A glutamine on a short loop between two strands stood out at the site on this target, a DUF2846 domain-containing protein from Spirosoma. The starting design, an 85-residue minibinder with three helices, surrounded it from several sides.

Target sequence: MATRNAVRSLRNLFVVSLAISALTSACKQSGSSEPEIDPREQYVGTYVGGYQSIIRFGGAELKPESGTISVGVSKGSNPKEIYIDVAANRPYKVTAELNGSNFTVIDRNKDQIFVQGTTFDGDYKATGVFDQNQIAIATTTESLQGGTLISRSESITGTKK

Starting binder: HLEFSDGLSKEEERRAAYAIANFLISFRLLKAIDKGAKADDLEAELYKVLNKFFADFPQYPDLRKKLEKMYLKIIKEYREELEAQ

The predicted pose of the binder on its target:
């Protein structure tokens, strides 16, 4: 039997949400011929730096979390791909497609946002750029829950050691 | 530890805290119901959220009381509806 009154009451409360704005962009990629020298070699190494993570819960922005971080870059199995190993409190590895000095993560499209012990499943996107001996990575995770957007934006920067 | 970014007035902080606490409670209770939770499970979940959230906002005990009262009433209705099946 349905427990309609209680569930309806919970749904009504759930739908009441903070106002939100979301930023998303599609990345486009230009193709090019590969040179004889592997262009990925210049980017291989360990980068050390910091991160900042910001969670937005509807219209409310939570205090940024920041810390130190280490990022390992290695050649992927395909010529246009690199592996990115993020050695944070929750280490992870992704594959990114390189286009010039820019890259886009291609093998991770889901992630989780944790708020006060609650887990929200969301859509993950990440892009980055190499600039001389530096790396910069921008990630977003977005979870649309009953008209409320919960998002996490992370920035990672590092210098090759 | 949960905090808001600087620049909120006390009243803005209070409103945001209420809205987020309300959203977290309703989300977790609905998710628990989808997994077959019974009324006692919902009550346990309610207090997990209230205790954790308001540990970071002890200045708003009135919000905790309001949310507690409201959701205990909803959980009581849920229990009664299950028992009537």
């Amino acid at each position: 039997m349905a427990t309609r009154n209680a569930v309806r009451s919970l749904r009504n409360l759930f739908v009441v949400s903070l106002a939100i704005s979301a930023l998303t962009s599609a990345c486009k990629q230009s193709g090019s011929s590969e040179p004889e020298i592997d262009p990925r070699e210049q980017y291989v190494g360990t980068y050390v730096g910091g991160y900042q993570s910001i969670i937005r819960f509807g219209g409310a922005e939570l205090k940024p979390e920041s810390g130190t971080i280490s990022v390992g870059v290695s050649k992927g199995s395909n010529p246009k791909e690199i592996y990115i190993d993020v050695a944070a409190n929750r280490p992870y590895k992704v594959t990114a497609e390189l286009n010039g000095s820019n890259f886009t993560v291609i093998d991770r499209n889901k992630d989780q946002i944790f708020v006060q012990g609650t887990t929200f499943d969301g859509d993950y996107k990440a892009t980055g750029v190499f600039d001389q001996n530096q790396i910069a990575i921008a990630t977003t995770t977005e979870s649309l829950q009953g008209g409320t957007l919960i998002s996490r934006s992370e920035s990672i920067t590092g210098t090759k050691k | 530890h949960l905090e808001f970014s600087d620049g909120l007035s006390k009243e803005e902080e209070r409103r945001a805290a209420y809205a987020i606490a309300n959203f977290l409670i309703s989300f977790r209770l609905l998710k628990a119901i989808d997994k077959g939770a019974k009324a006692d499970d919902l009550e346990a979940e309610l207090y997990k959220v209230l205790n954790k959230f308001f540990a970071d906002f002890p200045q708003y005990p009135d919000l905790r009381k309001k949310l507690e009262k409201m959701y205990l009433k909803i959980i009581k209705e849920y229990r009664e509806e299950l028992e009537a099946q």

All structures and outcomes below were computed, and none was confirmed by experiment. Each step made replacements in the running best binder, and they were carried forward only where stated.

## Step 1: Phe4 and Glu77

Phe4→Leu/Glu77→Met changed a ring resting on target Ala60 and Leu62 and a glutamate grazing target Ala6 and Ser9. Predicted affinity held roughly steady. In a shifted pose, Leu4 only brushed target Glu61, Leu62 and Lys63, and Met77 had no lasting partner. Helix 1 lost contacts with target Phe14, but binder Ile20 reached target Ala60, which may have compensated.

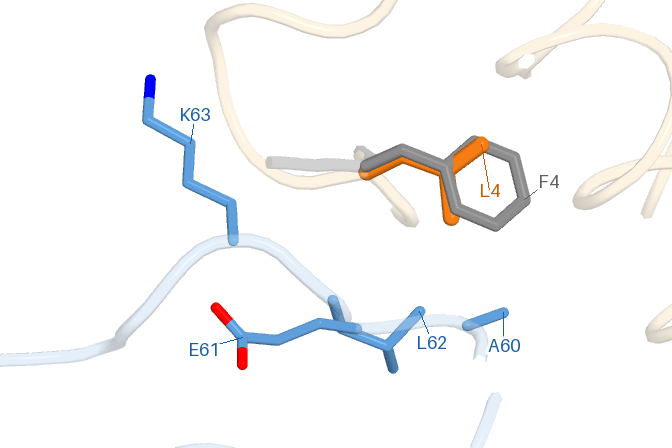
Phe4→Leu beside target Ala60, Glu61, Leu62 and Lys63, with the old side chain gray, the new one orange and target residues blue. These views use one predicted model apiece and draw its polar contacts as dashes; some don't hold up in repeat predictions, and the text doesn't count them.

## Step 2: Asp56

Asp56→Ser shortened a helix 2 residue that was hydrogen-bonded to target Gln116. Predicted affinity rose, and the replacement was kept. Serine preserved that bond, although binder Glu81 lost one to target Asn5. A small neutral hydroxyl may suit the glutamine because it costs less to pull out of water than a carboxylate.

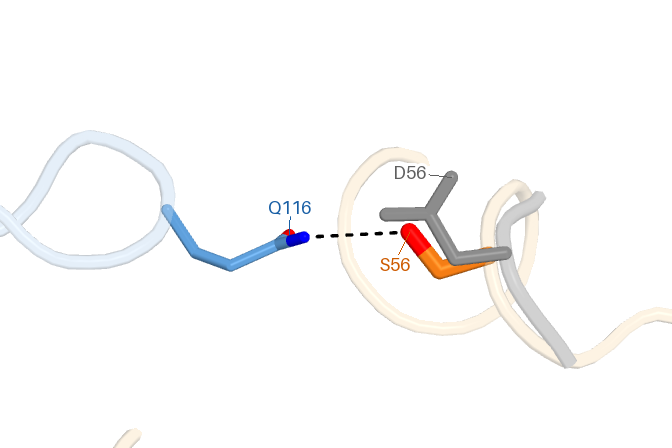
Asp56→Ser next to target Gln116.

## Step 3: Ser5 and Phe53

Ser5→Phe/Phe53→Ser involved two hydrogen-bonding positions. Ser5 bonded to target Glu61 and the backbone of Leu62, while the backbone of Phe53 bonded to target Gln116. Predicted affinity fell sharply, and the binder could not be placed reliably. A bulky ring may have disrupted the loop pairing, or losing Phe53 may have loosened the binder's own fold.

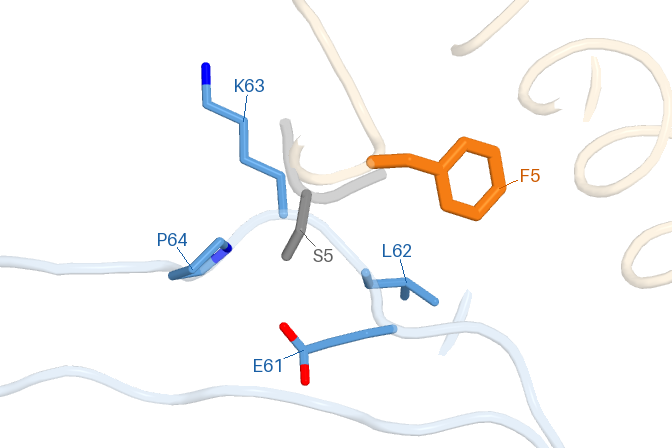
Ser5→Phe with target Glu61, Leu62, Lys63 and Pro64.

## Step 4: Leu24 and Glu77

Before Leu24→Tyr/Glu77→Leu, the leucine in helix 1 nestled against target Phe57 and Phe120, and the glutamate skimmed target Ala6 and Ser9. A large fall in predicted affinity followed, with no trustworthy pose. Tyrosine was plausibly too large and polar for that aromatic patch, though its effect was not separated from that of Leu77.

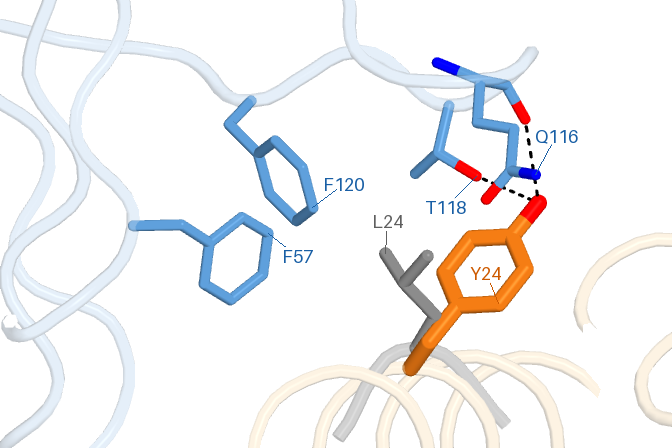
Leu24→Tyr among target Phe57, Gln116, Thr118 and Phe120.

## Step 5: Gln85

Gln85→Arg altered the binder's C-terminal residue, which lay against target Ala2. Predicted affinity was essentially unchanged. Arginine found no regular partner, suggesting that this contact between chain ends mattered little.

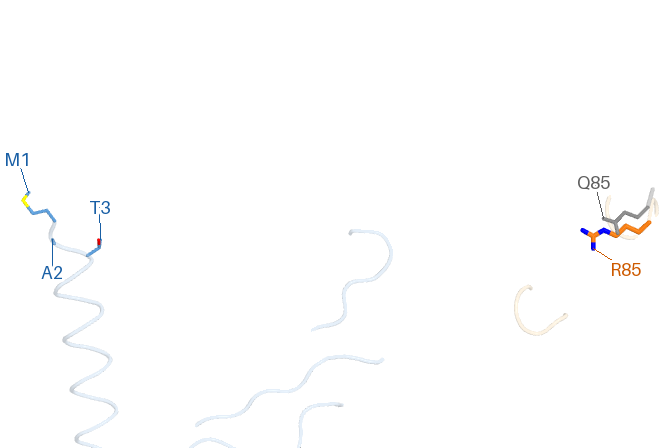
Gln85→Arg with target Met1, Ala2 and Thr3.

## Step 6: Arg28 and Tyr78

Arg28→Leu/Tyr78→Met removed a helix 1 arginine that leaned on and hydrogen-bonded to target Thr118, along with a helix 3 tyrosine touching target Thr3 and Ala6. Predicted affinity fell. The binder moved, leaving Leu28 in faint contact with Thr118 and Met78 disengaged, while its Lys52 gained a bond to the backbone of target Gln116. Leucine's side chain cannot hydrogen-bond, a likely cost, but losing the tyrosine may also have counted.

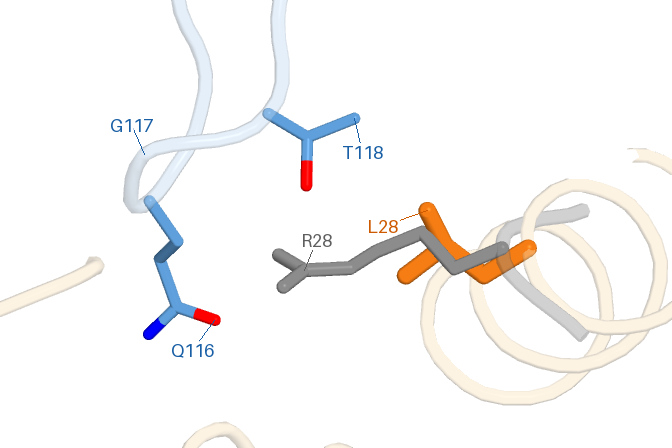
Arg28→Leu beside target Gln116, Gly117 and Thr118.

## Step 7: Leu72

Leu72→Lys put a charge at a helix 3 position with no sustained target contact. Predicted affinity stayed about level. The lysine was equally uninvolved, which probably explains the result.

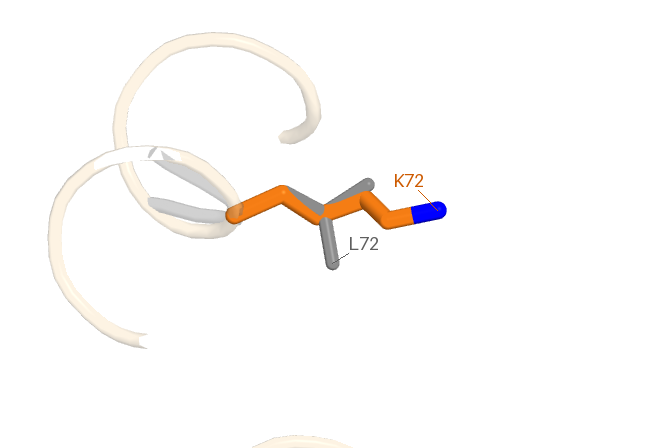
Leu72→Lys, with the old binder overlaid on the new pose and no target residue near enough to draw.

## Step 8: Leu2 and Arg15

Leu2→Met/Arg15→Glu changed a loop residue lying against target Leu62 and Gln116 and a helix 1 residue outside the interface. Predicted affinity rose, making this the running best. Met2 kept the same partners, and Glu15 gained none. Flexible methionine may have fitted more comfortably, or the charge reversal may have helped indirectly; the contacts did not settle which.

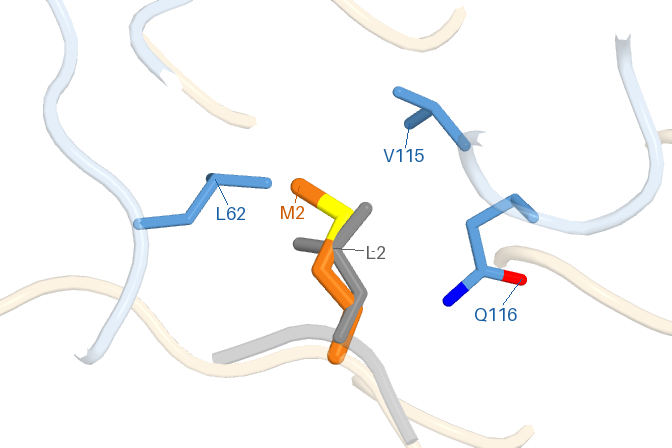
Leu2→Met with target Leu62, Val115 and Gln116.

## Step 9: Phe4, Asn22, Phe27 and Lys52

Phe4→Leu/Asn22→Ser/Phe27→Tyr/Lys52→Glu spanned the interface. Phe4 had touched target Ala60 and Leu62, and Asn22 had grazed target Leu13. Phe27 had met target Phe14, Thr118, Phe120 and Gln145, while Lys52 lay along target Gln116 and Gly117.

Together the replacements lowered predicted affinity. Leu4 made only glancing contacts, Ser22 had no steady partner, and Tyr27 lost target Phe14. Glu52 bonded through its backbone to target Gln116, which binder Leu24 no longer reached. Thinner packing or the new negative charge could have been responsible, although Leu4 had been tolerated in step 1.

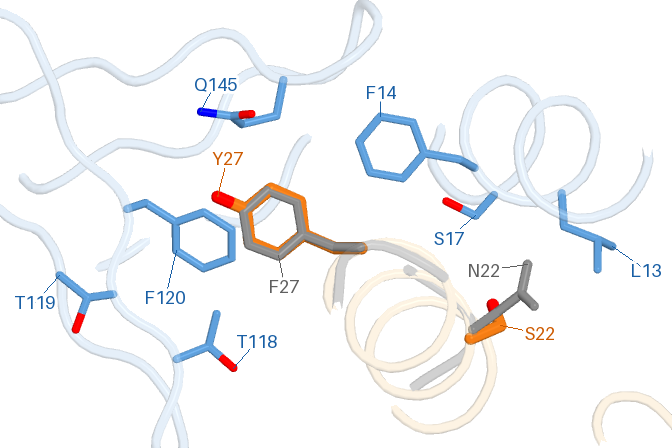
Phe27→Tyr/Asn22→Ser with target residues including Leu13, Phe14, Thr118, Phe120 and Gln145.

## Step 10: Leu30 and Tyr71

Leu30→Met/Tyr71→Pro faced the target's N-terminal segment, where the leucine touched Leu10, Arg11 and Phe14, and the tyrosine touched Leu10 and Leu13. Predicted affinity hardly moved. Neither new residue held a contact, and proline tends to disturb helices, so that segment probably contributed little.

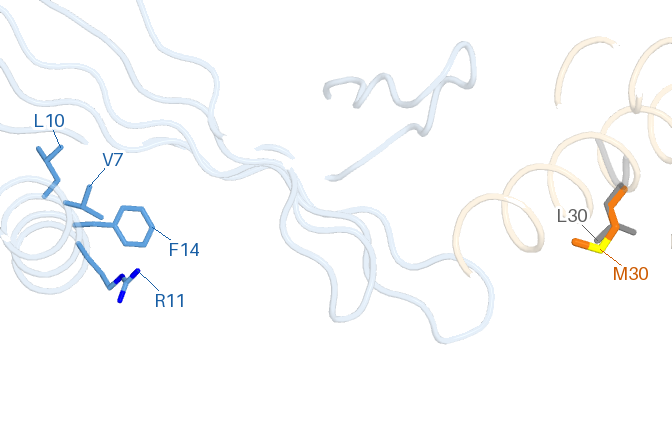
Leu30→Met with target Val7, Leu10, Arg11 and Phe14.

## Step 11: Asn22 and Lys65

Asn22→Asp/Lys65→Glu made the binder more negative. The asparagine had just reached target Leu13, and the lysine in helix 3 had no regular partner. Predicted affinity rose, and both replacements were carried forward. The pose shifted, but neither new residue engaged the target, so direct contacts did not explain the gain.

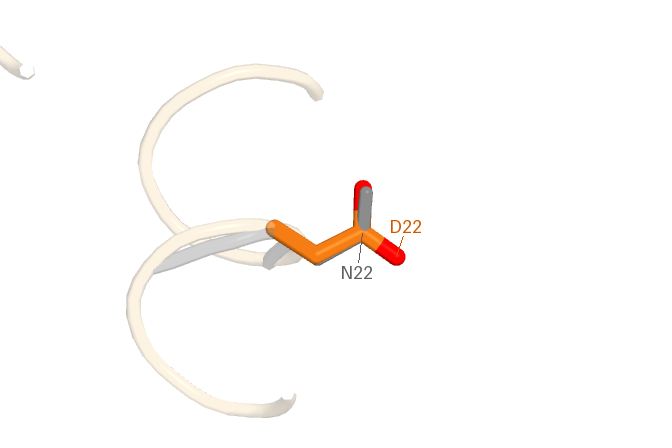
Asn22→Asp, with the old binder superimposed on the new pose and no target residue within drawing range.

## Step 12: Phe27

Phe27→Tyr, made alone, added a hydroxyl to a ring that now sat against target Thr118, Phe120 and Gln145. There was no appreciable change in predicted affinity. Tyrosine retained those partners, suggesting that either aromatic ring served here.

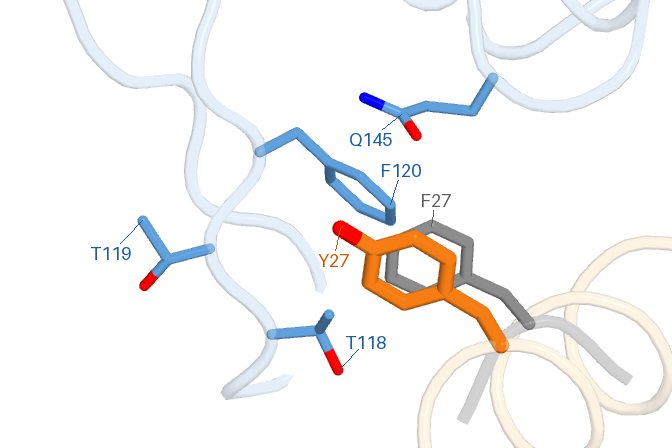
Phe27→Tyr beside target Thr118, Thr119, Phe120 and Gln145.

## Step 13: Phe27 and Lys52

Phe27→Tyr/Lys52→Ile paired the same ring change with replacement of the lysine lying on target Gln116 and Gly117. Predicted affinity again stayed level. Tyr27 kept the ring's contacts, Ile52 touched only Gln116, and binder Leu24 lost touch with that glutamine. A positive charge at position 52 therefore seemed dispensable.

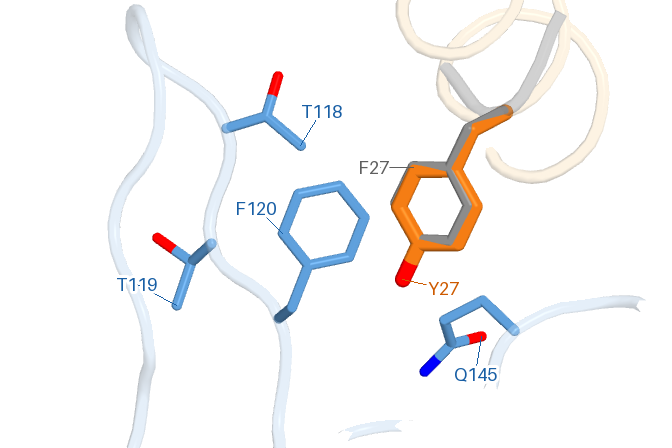
Phe27→Tyr with target Thr118, Thr119, Phe120 and Gln145.

## Step 14: Glu12 and Arg28

Glu12→Asp/Arg28→Lys preserved both charges. Glu12 lay outside the interface, whereas Arg28 pressed against target Thr118 and hydrogen-bonded to it. Predicted affinity fell steeply. In the altered pose, Lys28 merely brushed target Gly117 and Thr118, and binder Leu24 parted from Thr118. Taken with step 6, this suggested a need for arginine's reach and hydrogen-bonding guanidinium group, beyond its charge. Aspartate, a poorer helix former, may have added to the loss.

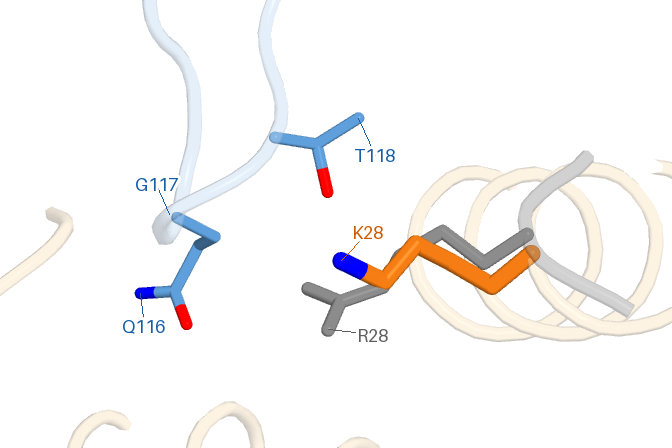
Arg28→Lys next to target Gln116, Gly117 and Thr118.

## Step 15: Ser26, Lys52, Glu65 and Ile74

Ser26→Ala/Lys52→Ile/Glu65→Lys/Ile74→Gln included a return to the original lysine at position 65. Of the old residues, only Lys52 consistently touched the target, at Gln116 and Gly117. Predicted affinity rose, and the set was kept. Ile52 rested on target Gln116, binder Leu24 lost that contact, and the other new residues stayed unengaged. Since Ile52 brought no gain alongside Tyr27 in step 13, an indirect effect such as alanine stabilizing helix 1 was plausible, but no replacement could be singled out.

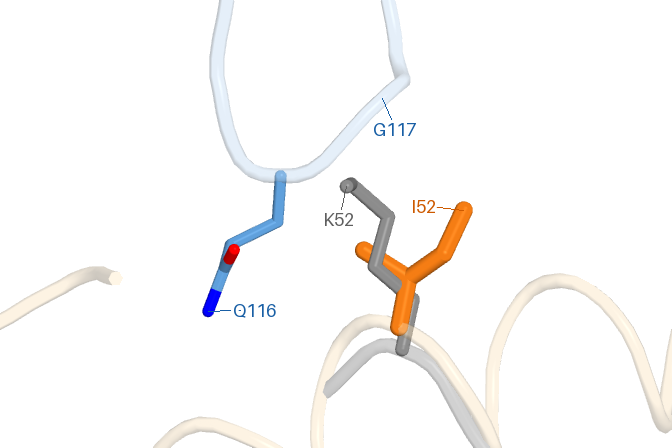
Lys52→Ile beside target Gln116 and Gly117.

## What this target wants from a binder

Step 15 gave the best design overall, with predicted affinity far above the start. It carried Leu2→Met/Arg15→Glu/Asn22→Asp/Ser26→Ala/Lys52→Ile/Asp56→Ser/Ile74→Gln, and its interface was modelled with confidence.

Final binder: HMEFSDGLSKEEEREAAYAIADFLIAFRLLKAIDKGAKADDLEAELYKVLNIFFASFPQYPDLRKKLEKMYLKQIKEYREELEAQ

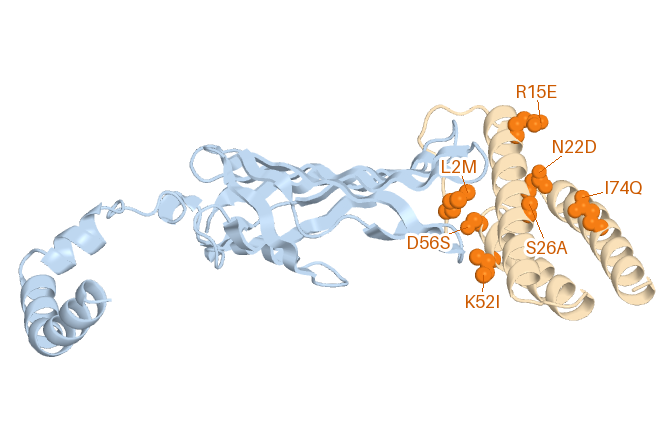
The final complex, with the target pale blue, the binder pale orange and side chains that differ from the start as orange spheres.

The predictions favor an N-terminal binder loop running along target residues 60 to 63. Binder Glu3 paired backbones and formed a salt bridge with target Lys63, small polar Ser5 bonded to target Glu61, and hydrophobic Met2 and Phe4 covered target Leu62.

They also favor a hydrophobic face on helix 1, with Ile20, Phe23, Leu24 and Phe27 covering the patch around target Phe57 and Phe120, and tyrosine tolerated at 27. Beside it, binder Arg28 bonded to target Thr118 and the backbone of Gly117. Around target Gln116, the favored arrangement combines packing from binder positions 2, 52 and 53 with serine at 56, the only replacement that raised predicted affinity when tested alone.

The predictions argue against bulky rings at 5 and 24, serine at 53, and leucine or lysine at 28, although each was tested alongside another replacement. They give little reason to pursue the target's N-terminal segment, which was absent from the final interface.